The target is a reverse transcriptase from Littorina saxatilis, possibly a single domain of it: MHRIIFRLRTGHCCLKAHLRGIGVAESATCDCGEGDQTPEHVLQACPLLDQLRIQTWPDPTDLRTKMWGALEDLERTSMFVASSGFRA

Our starting binder is a nanobody of 122 residues: QVQLQESGGGLVQAGGSLRLSCAVSGSSSSLIRTDWYRQAPGKQRELVASLFDQGFTYYADSVKGRFTITRDNAKNTVYLQMNSLKPEDTAVYYCHAIFDSEDEPGYDDGYWGQGTQVTVSS

Predicted complex (target, then binder):
């Protein structure tokens, strides 16, 4: 749980935007085709995760709360990322 | 070791239907997500549909309303029902699966099947 949040905050995660930046991935583009696979894209926008995102945060929740909020917020974010199949 | 075996591809006329199967075998932790991708000649591989362990689904706009992804847990098999097929659906279809591997950190994008050809004639 701490590991996921730390990686999202620092950007040292297995998302394509980071992997592209260090030369491991061929492309930064998310499989959804709607932009680069960044922490912001995954947490806020990726249509692949729309249903999971709505289940996790029934009320609109900003990125700051998801990444820098209270312990309860961080636990929600960690569960969301773990359930998404994306490697952070 | 996880193995994915696709089947159900073939030749079908436009307007027809096919059901693809992806049988999942081997030792694995919890399945997180199963996807279907397709790749037409000369094109990049594209995501077609996804099914999450919780039952959530995703469909690309080009197939929404025509394709349905489902899972039979007893058979450990994921299906893609493809209705109202069009010539532009012609491609090799690949099954892809992502498992919860807390002990395997890295850049692994999951497991891929070998693909099954779908050809839709006009």
């Amino acid at each position: 749980m701490h590991r996921i949040i730390f990686r999202l905050r620092t950007g040292h995660c297995c998302l394509k935007a980071h992997l592209r930046g260090i030369g491991v991935a061929e492309s930064a583009t998310c499989d959804c085709g709607e932009g680069d696979q960044t922490p912001e894209h995954v947490l806020q926008a990726c249509p692949l995760l729309d249903q999971l995102r709505i289940q996790t945060w029934p009320d609109p929740t900003d990125l700051r709360t998801k990444m820098w909020g209270a312990l309860e917020d961080l636990e929600r974010t960690s569960m969301f990322v773990a359930s998404s199949g994306f490697r952070a | 070791q996880v193995q994915l075996q696709e089947s159900g591809g073939g030749l079908v006329q436009a307007g027809g239907s096919l059901r693809l199967s992806c049988a999942v075998s081997g030792s694995s932790s919890s399945l997180i997500r199963t996807d279907w991708y397709r790749q037409a000649p000369g094109k990049q591989r594209e995501l077609v549909a996804s099914l999450f362990d919780q039952g959530f689904t995703y469909y690309a706009d080009s197939v929404k309303g025509r394709f349905t992804i489902t899972r039979d847990n007893a058979k450990n098999t994921v299906y893609l029902q493809m209705n109202s097929l069009k010539p532009e659906d012609t491609a090799v279809y690949y099954c892809h699966a992502i498992f919860d591997s807390e002990d395997e950190p890295g850049y692994d994008d999951g497991y891929w099947g070998q693909g099954t050809q779908v050809t839709v004639s006009s």

Let's look at the site, numbering each chain sequentially rather than by an antibody scheme. The binder's second binding loop, CDR2, lays F52, F56 and Y58 along the target's loop and helix from P47 to Q55. Binder framework residues Y37 and L47 meet target D31, while CDR1 and CDR3 reach the target's tail, from S84 to R87. Every structure and outcome here is computed, and none is measured. Each trial edits the best design so far and is compared with it, so an edited residue is always the binder's.

We begin in CDR3 with S101D and D108E, where both old residues graze target R87. The predicted effect is neutral, and we keep the starting design. D101 gains a backbone hydrogen bond to that arginine, while E108 only brushes it and target L19. Neither acid forms a salt bridge.

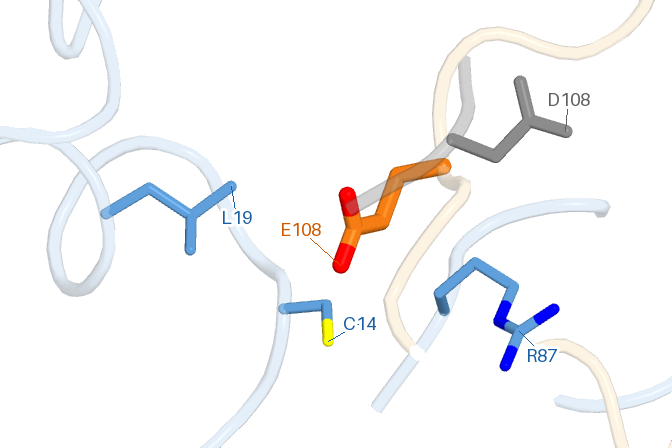
D108E, with the old side chain in gray, the new in orange, and target C14, L19 and R87 in blue. In every panel, a dashed line is a polar contact in that particular model; the discussion ignores those that don't recur across predictions.

Next come F99Y and E102W. F99 has a backbone hydrogen bond to target R87, and E102 lightly touches target R3. Again the predicted effect is neutral. W102 rests against target I4, but Y99 has no steady contact, so gain and loss may cancel.

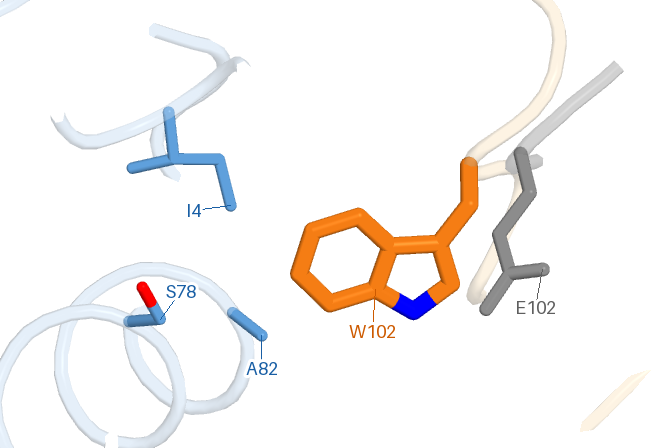
E102W beside target I4, S78 and A82.

The third trial pairs R33K with S50I. R33 hydrogen-bonds to the backbone of target S84, and S50 just reaches target L48. The predicted effect is strongly negative, and the binder can no longer be placed with confidence. Lysine may not reproduce arginine's hydrogen bond, or isoleucine may fit poorly; we can't separate the two.

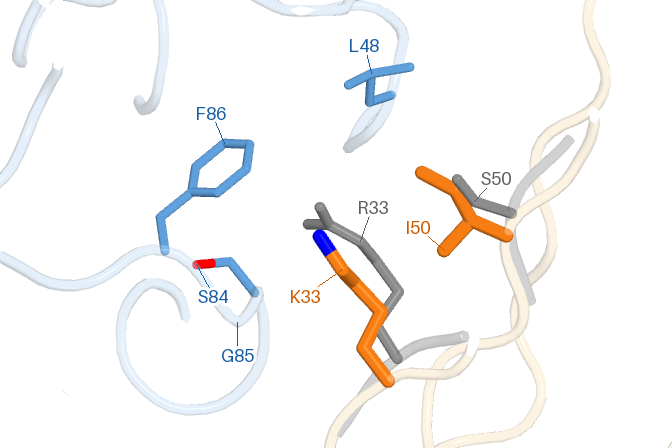
R33K and S50I with target L48, S84, G85 and F86.

Back in CDR3, S101W and E102D replace residues that skim target R87 and R3, respectively. The pair is predicted to be neutral. Even the large tryptophan only grazes target R87, and D102 finds no steady partner, suggesting that both positions are peripheral.

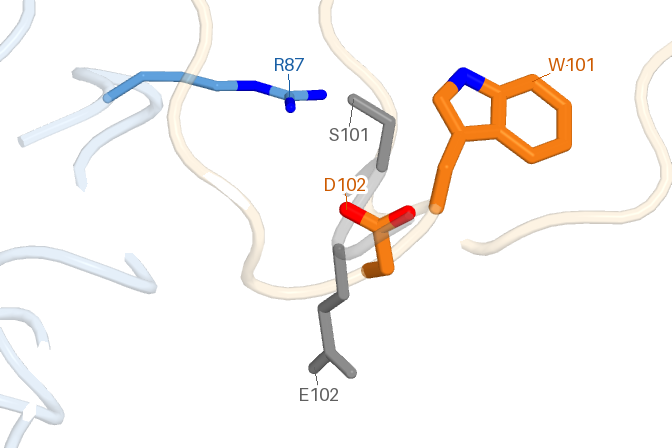
S101W and E102D near target R87.

Now take F52Y with S101D. F52 nestles against target L48, L49 and S84, while S101 brushes target R87. Here the predicted effect is sharply negative, with no reliable complex to inspect. Since S101D was tolerated earlier, suspicion falls on the tyrosine, whose polar hydroxyl may be unwelcome beside the leucines.

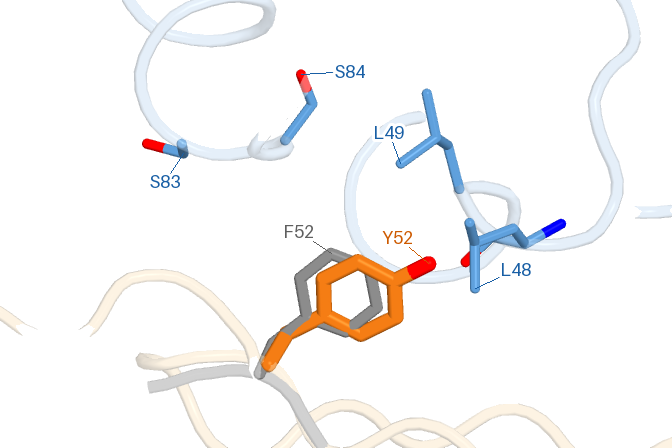
F52Y overlaid on the earlier pose, with target L48, L49, S83 and S84.

S50Y and D108E change two light contacts, with target L48 and R87 respectively. The result is a large negative predicted effect, and the binder's placement becomes uncertain. D108E was tolerated in the first trial, so the likelier cause is tyrosine fitting badly where a small, polar serine sat.

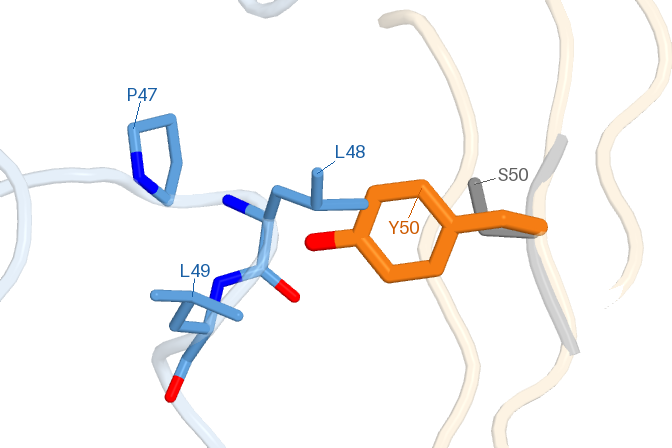
S50Y overlaid on the earlier pose, with target P47, L48 and L49.

The seventh trial makes D53I and Y58W in CDR2. D53 has no steady target contact, and Y58 lies against target P47 and L48. The predicted effect is positive, and we carry both edits forward. W58 keeps those partners and adds target C32, I53 still makes no steady contact, and binder E104 gains a salt bridge to target R3. The broader ring plausibly covers this nonpolar patch better, although neither edit is tested alone.

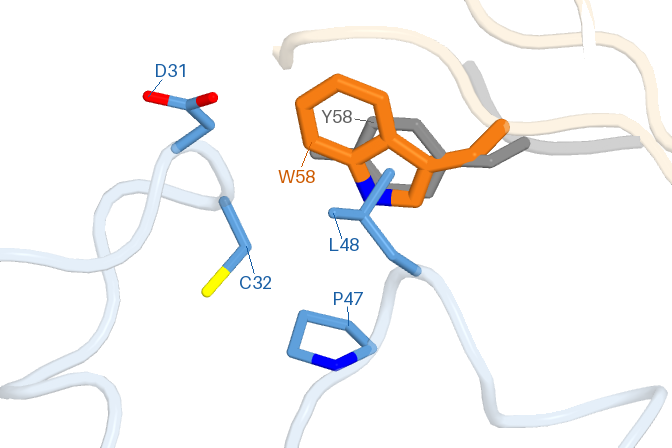
Y58W with target D31, C32, P47 and L48.

On that design we try D103Y and P105E. D103 has no lasting contact, and P105 skims target I4 and A82. The predicted effect is neutral, so neither edit stays. Neither new residue engages the target steadily. Binder E104 loses salt bridges to target R3 and R7, perhaps offset as binder D108 pairs with target R87 and binder Y107 settles against target C14 and L19.

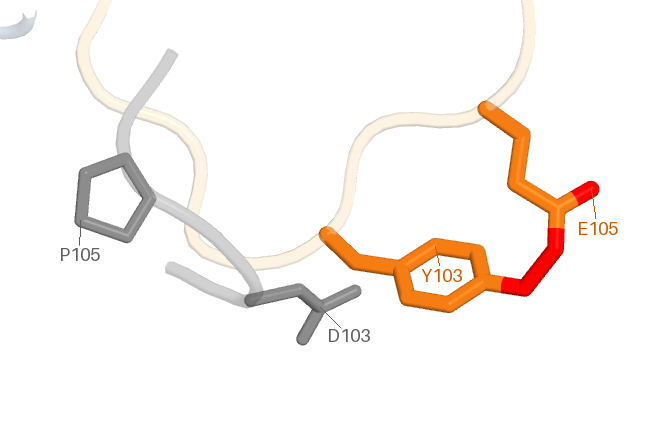
P105E and D103Y, with the old binder overlaid on the new pose.

Consider F56D with Y107H. F56 spans target Q51, L52 and Q55, and Y107 grazes target R7 and C14. This time the predicted effect is strongly negative. D56 touches target Q51 and hydrogen-bonds to Q55, but loses L52. H107 has no steady contact, and binder E104 loses its salt bridges. A hydrogen bond may be poor compensation for a ring lying along a helix, though either edit could contribute.

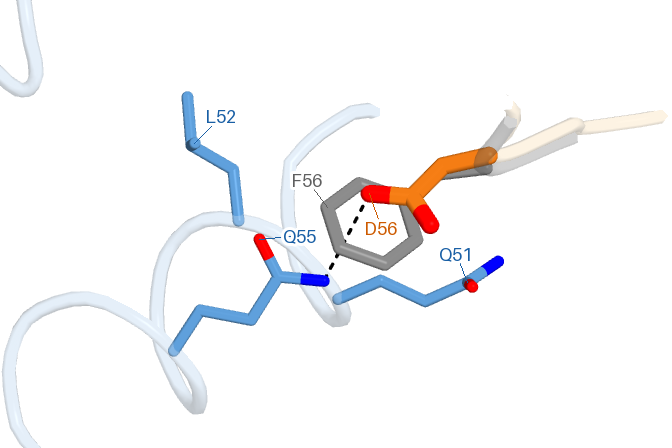
F56D with target Q51, L52 and Q55.

The tenth trial is W58M and D108F. W58 covers target C32, P47 and L48, while D108 brushes target G85 and R87. The predicted effect is heavily negative. With no trustworthy pose, we can only suspect that flexible methionine replaces a flat ring poorly, or that phenylalanine disturbs CDR3.

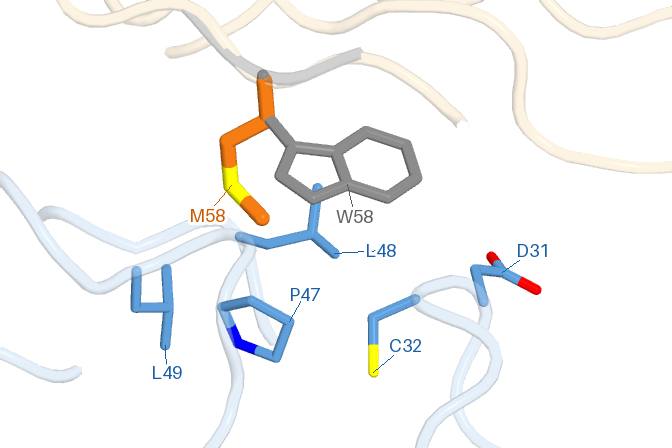
W58M overlaid on the earlier pose, with target C32, P47, L48 and their neighbors.

S50T and F52E both face target L48: S50 touches it lightly, while F52 presses against it and target L49 and S84. We get a strongly negative predicted effect and no dependable placement. Putting a charge against leucines is probably costly, though threonine may share the blame.

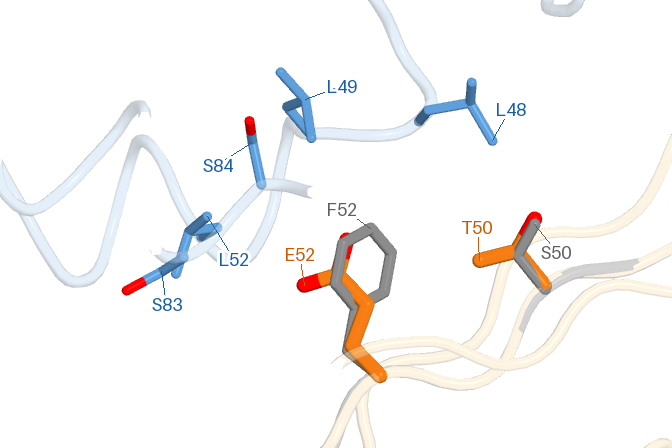
F52E and S50T overlaid on the earlier pose, with target L48, L49, L52 and S84.

Now we combine P105E and D108P. P105 grazes target I4 and A82, and D108 grazes target G85 and R87. The predicted effect is positive, making this the best design so far. E105 lies against target R3, takes over the salt bridge to it from binder E104, and makes a backbone hydrogen bond to target R7. P108 sits against target G85 and R87, with a backbone hydrogen bond to the latter, and binder Y107 gains packing against target C14 and A88. P105E brought no benefit alongside D103Y, so proline's rigidity may be shaping the loop to let the glutamate reach.

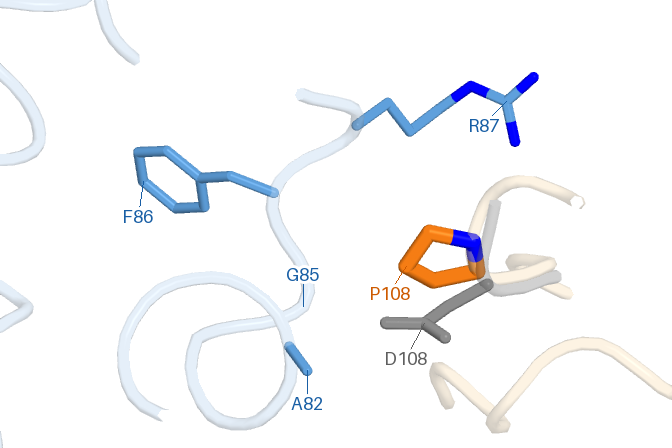
D108P with target A82, G85, F86 and R87.

From there we make F56V and E105S. F56 covers target Q51, L52 and Q55, and E105 holds target R3 and R7. Together their predicted effect is strongly negative. V56 reaches only target Q51, and S105 keeps only the backbone bond to target R7. Lost helix coverage and lost charge pairing could both matter, despite new hydrogen bonds elsewhere.

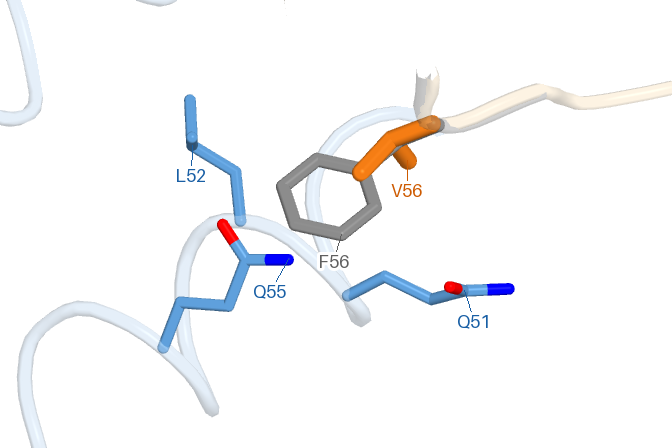
F56V with target Q51, L52 and Q55.

E105Y and G106D alter that same glutamate and the adjacent glycine, which skims target R7. The predicted effect is negative. Neither replacement holds a steady contact, and binder I32 and Y107 both lose packing. Removing the salt bridge or glycine's flexibility may shift the loop.

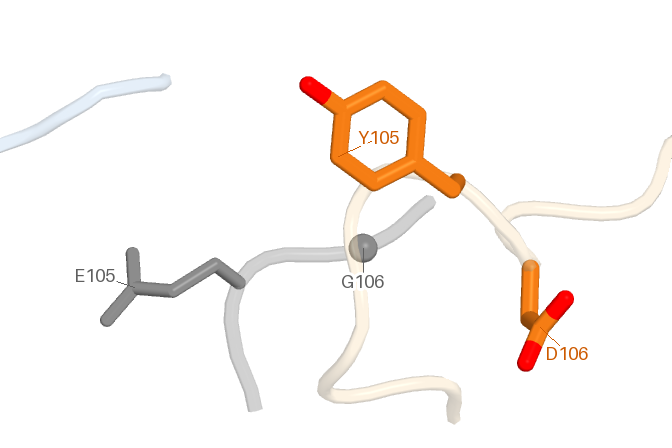
E105Y and G106D, with the old binder overlaid on the new pose.

The fifteenth trial joins R33S, at the hydrogen bond to target S84, with F56D, on target Q51, L52 and Q55. Its predicted effect is severely negative, and no convincing complex emerges. Serine may be too short for the bond, and aspartate probably covers little of the helix.

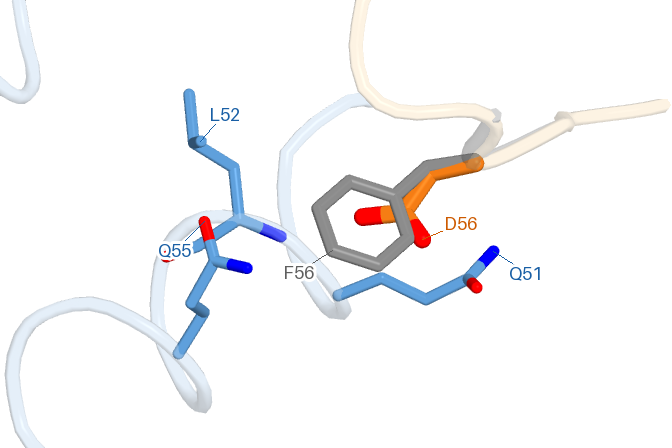
F56D overlaid on the earlier pose, with target Q51, L52 and Q55.

Next are S50D and E105M. S50 brushes target L48, and E105 engages target R3 and R7. The predicted effect is again strongly negative, leaving the pose unresolved. Methionine cannot form a salt bridge, and aspartate brings charge near a leucine; either could be responsible.

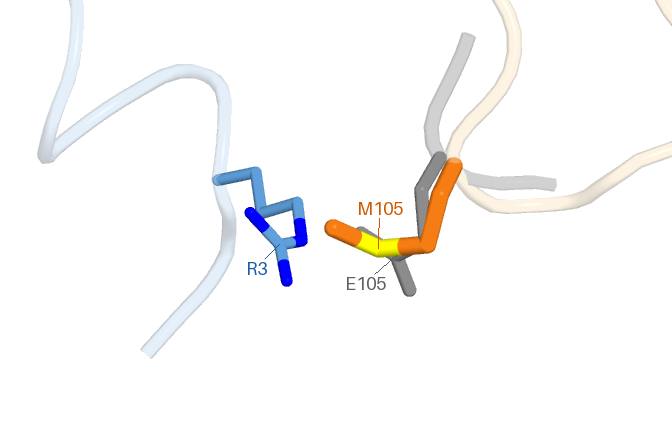
E105M overlaid on the earlier pose, with target R3.

I32Q and I98E replace two isoleucines that rest on target G85. The predicted effect is large and negative, even though E98 keeps that contact and adds a salt bridge to target R87. Q32 only grazes the target, and binder E105 loses its packing against target R3 and its backbone bond to R7. Nonpolar side chains seem better suited around this glycine.

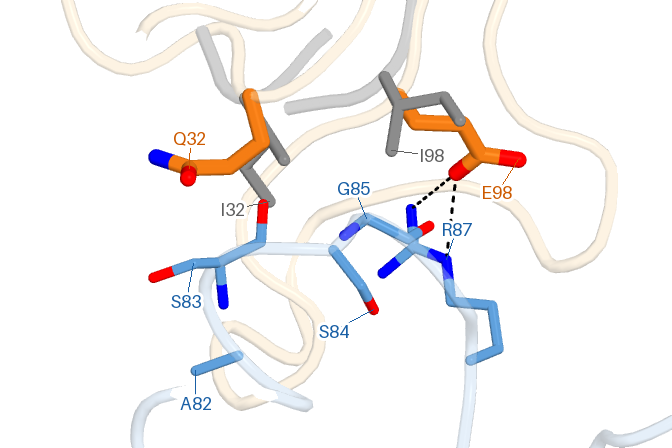
I32Q and I98E with target A82, S83, S84, G85 and R87.

R33K returns, now with S50G, revisiting the bond to target S84 and the light touch on target L48. Once more the predicted effect is strongly negative, with no credible placement. Lysine is common to both pairings, but glycine might also loosen CDR2, so the cause stays open.

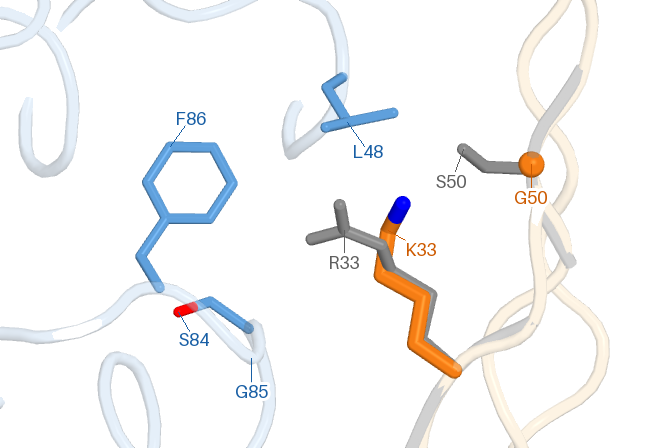
R33K and S50G with target L48, S84, G85 and F86.

Then we make I98V and P108D. Both old residues contact target G85, and P108 also holds target R87. The predicted effect is negative. V98 keeps its contact, but D108 merely brushes its partners, and binder E105 loses its packing against target R3 and its backbone bond to R7. That fits the idea of proline organizing the loop, although valine may contribute.

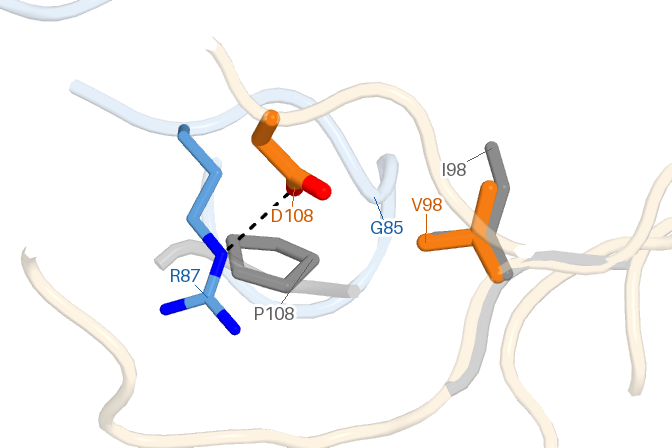
P108D and I98V near target G85 and R87, with the old binder overlaid on the new pose.

The overall best therefore comes from the twelfth trial and carries D53I, Y58W, P105E and D108P: QVQLQESGGGLVQAGGSLRLSCAVSGSSSSLIRTDWYRQAPGKQRELVASLFIQGFTWYADSVKGRFTITRDNAKNTVYLQMNSLKPEDTAVYYCHAIFDSEDEEGYPDGYWGQGTQVTVSS

Against the start, their combined predicted effect is strongly positive, and the interface is modelled with moderate confidence.

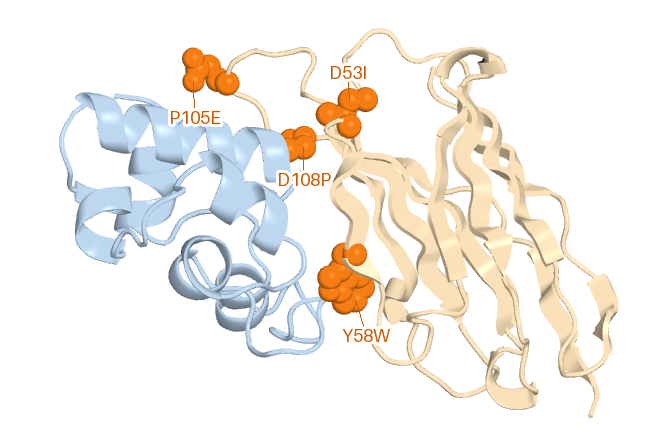
The final complex, with the target pale blue, the binder pale orange, and side chains that differ from the start as orange spheres.

So what does this target want? The predictions favor broad, largely nonpolar rings in CDR2: F52 against target L48 and L49, F56 along the helix at target L52, and W58 over target C32 and L48, remembering that W58 arrived together with I53. They favor nonpolar binder I32 and I98 around target G85, and keeping binder R33, which bonds to the backbone of target S84, and the small binder S50, though neither was edited alone. Binder Y37, L47 and T57 also make contacts but remain untested.

In CDR3, the predictions favor a glutamate at 105 to pair with target R3, together with a proline at 108 against the target's tail. Binder positions 101 to 103 look tolerant. What they suggest avoiding is shrinking the CDR2 rings, removing that glutamate or proline, and putting polar or charged groups into the nonpolar contacts, even where a new hydrogen bond or salt bridge is on offer.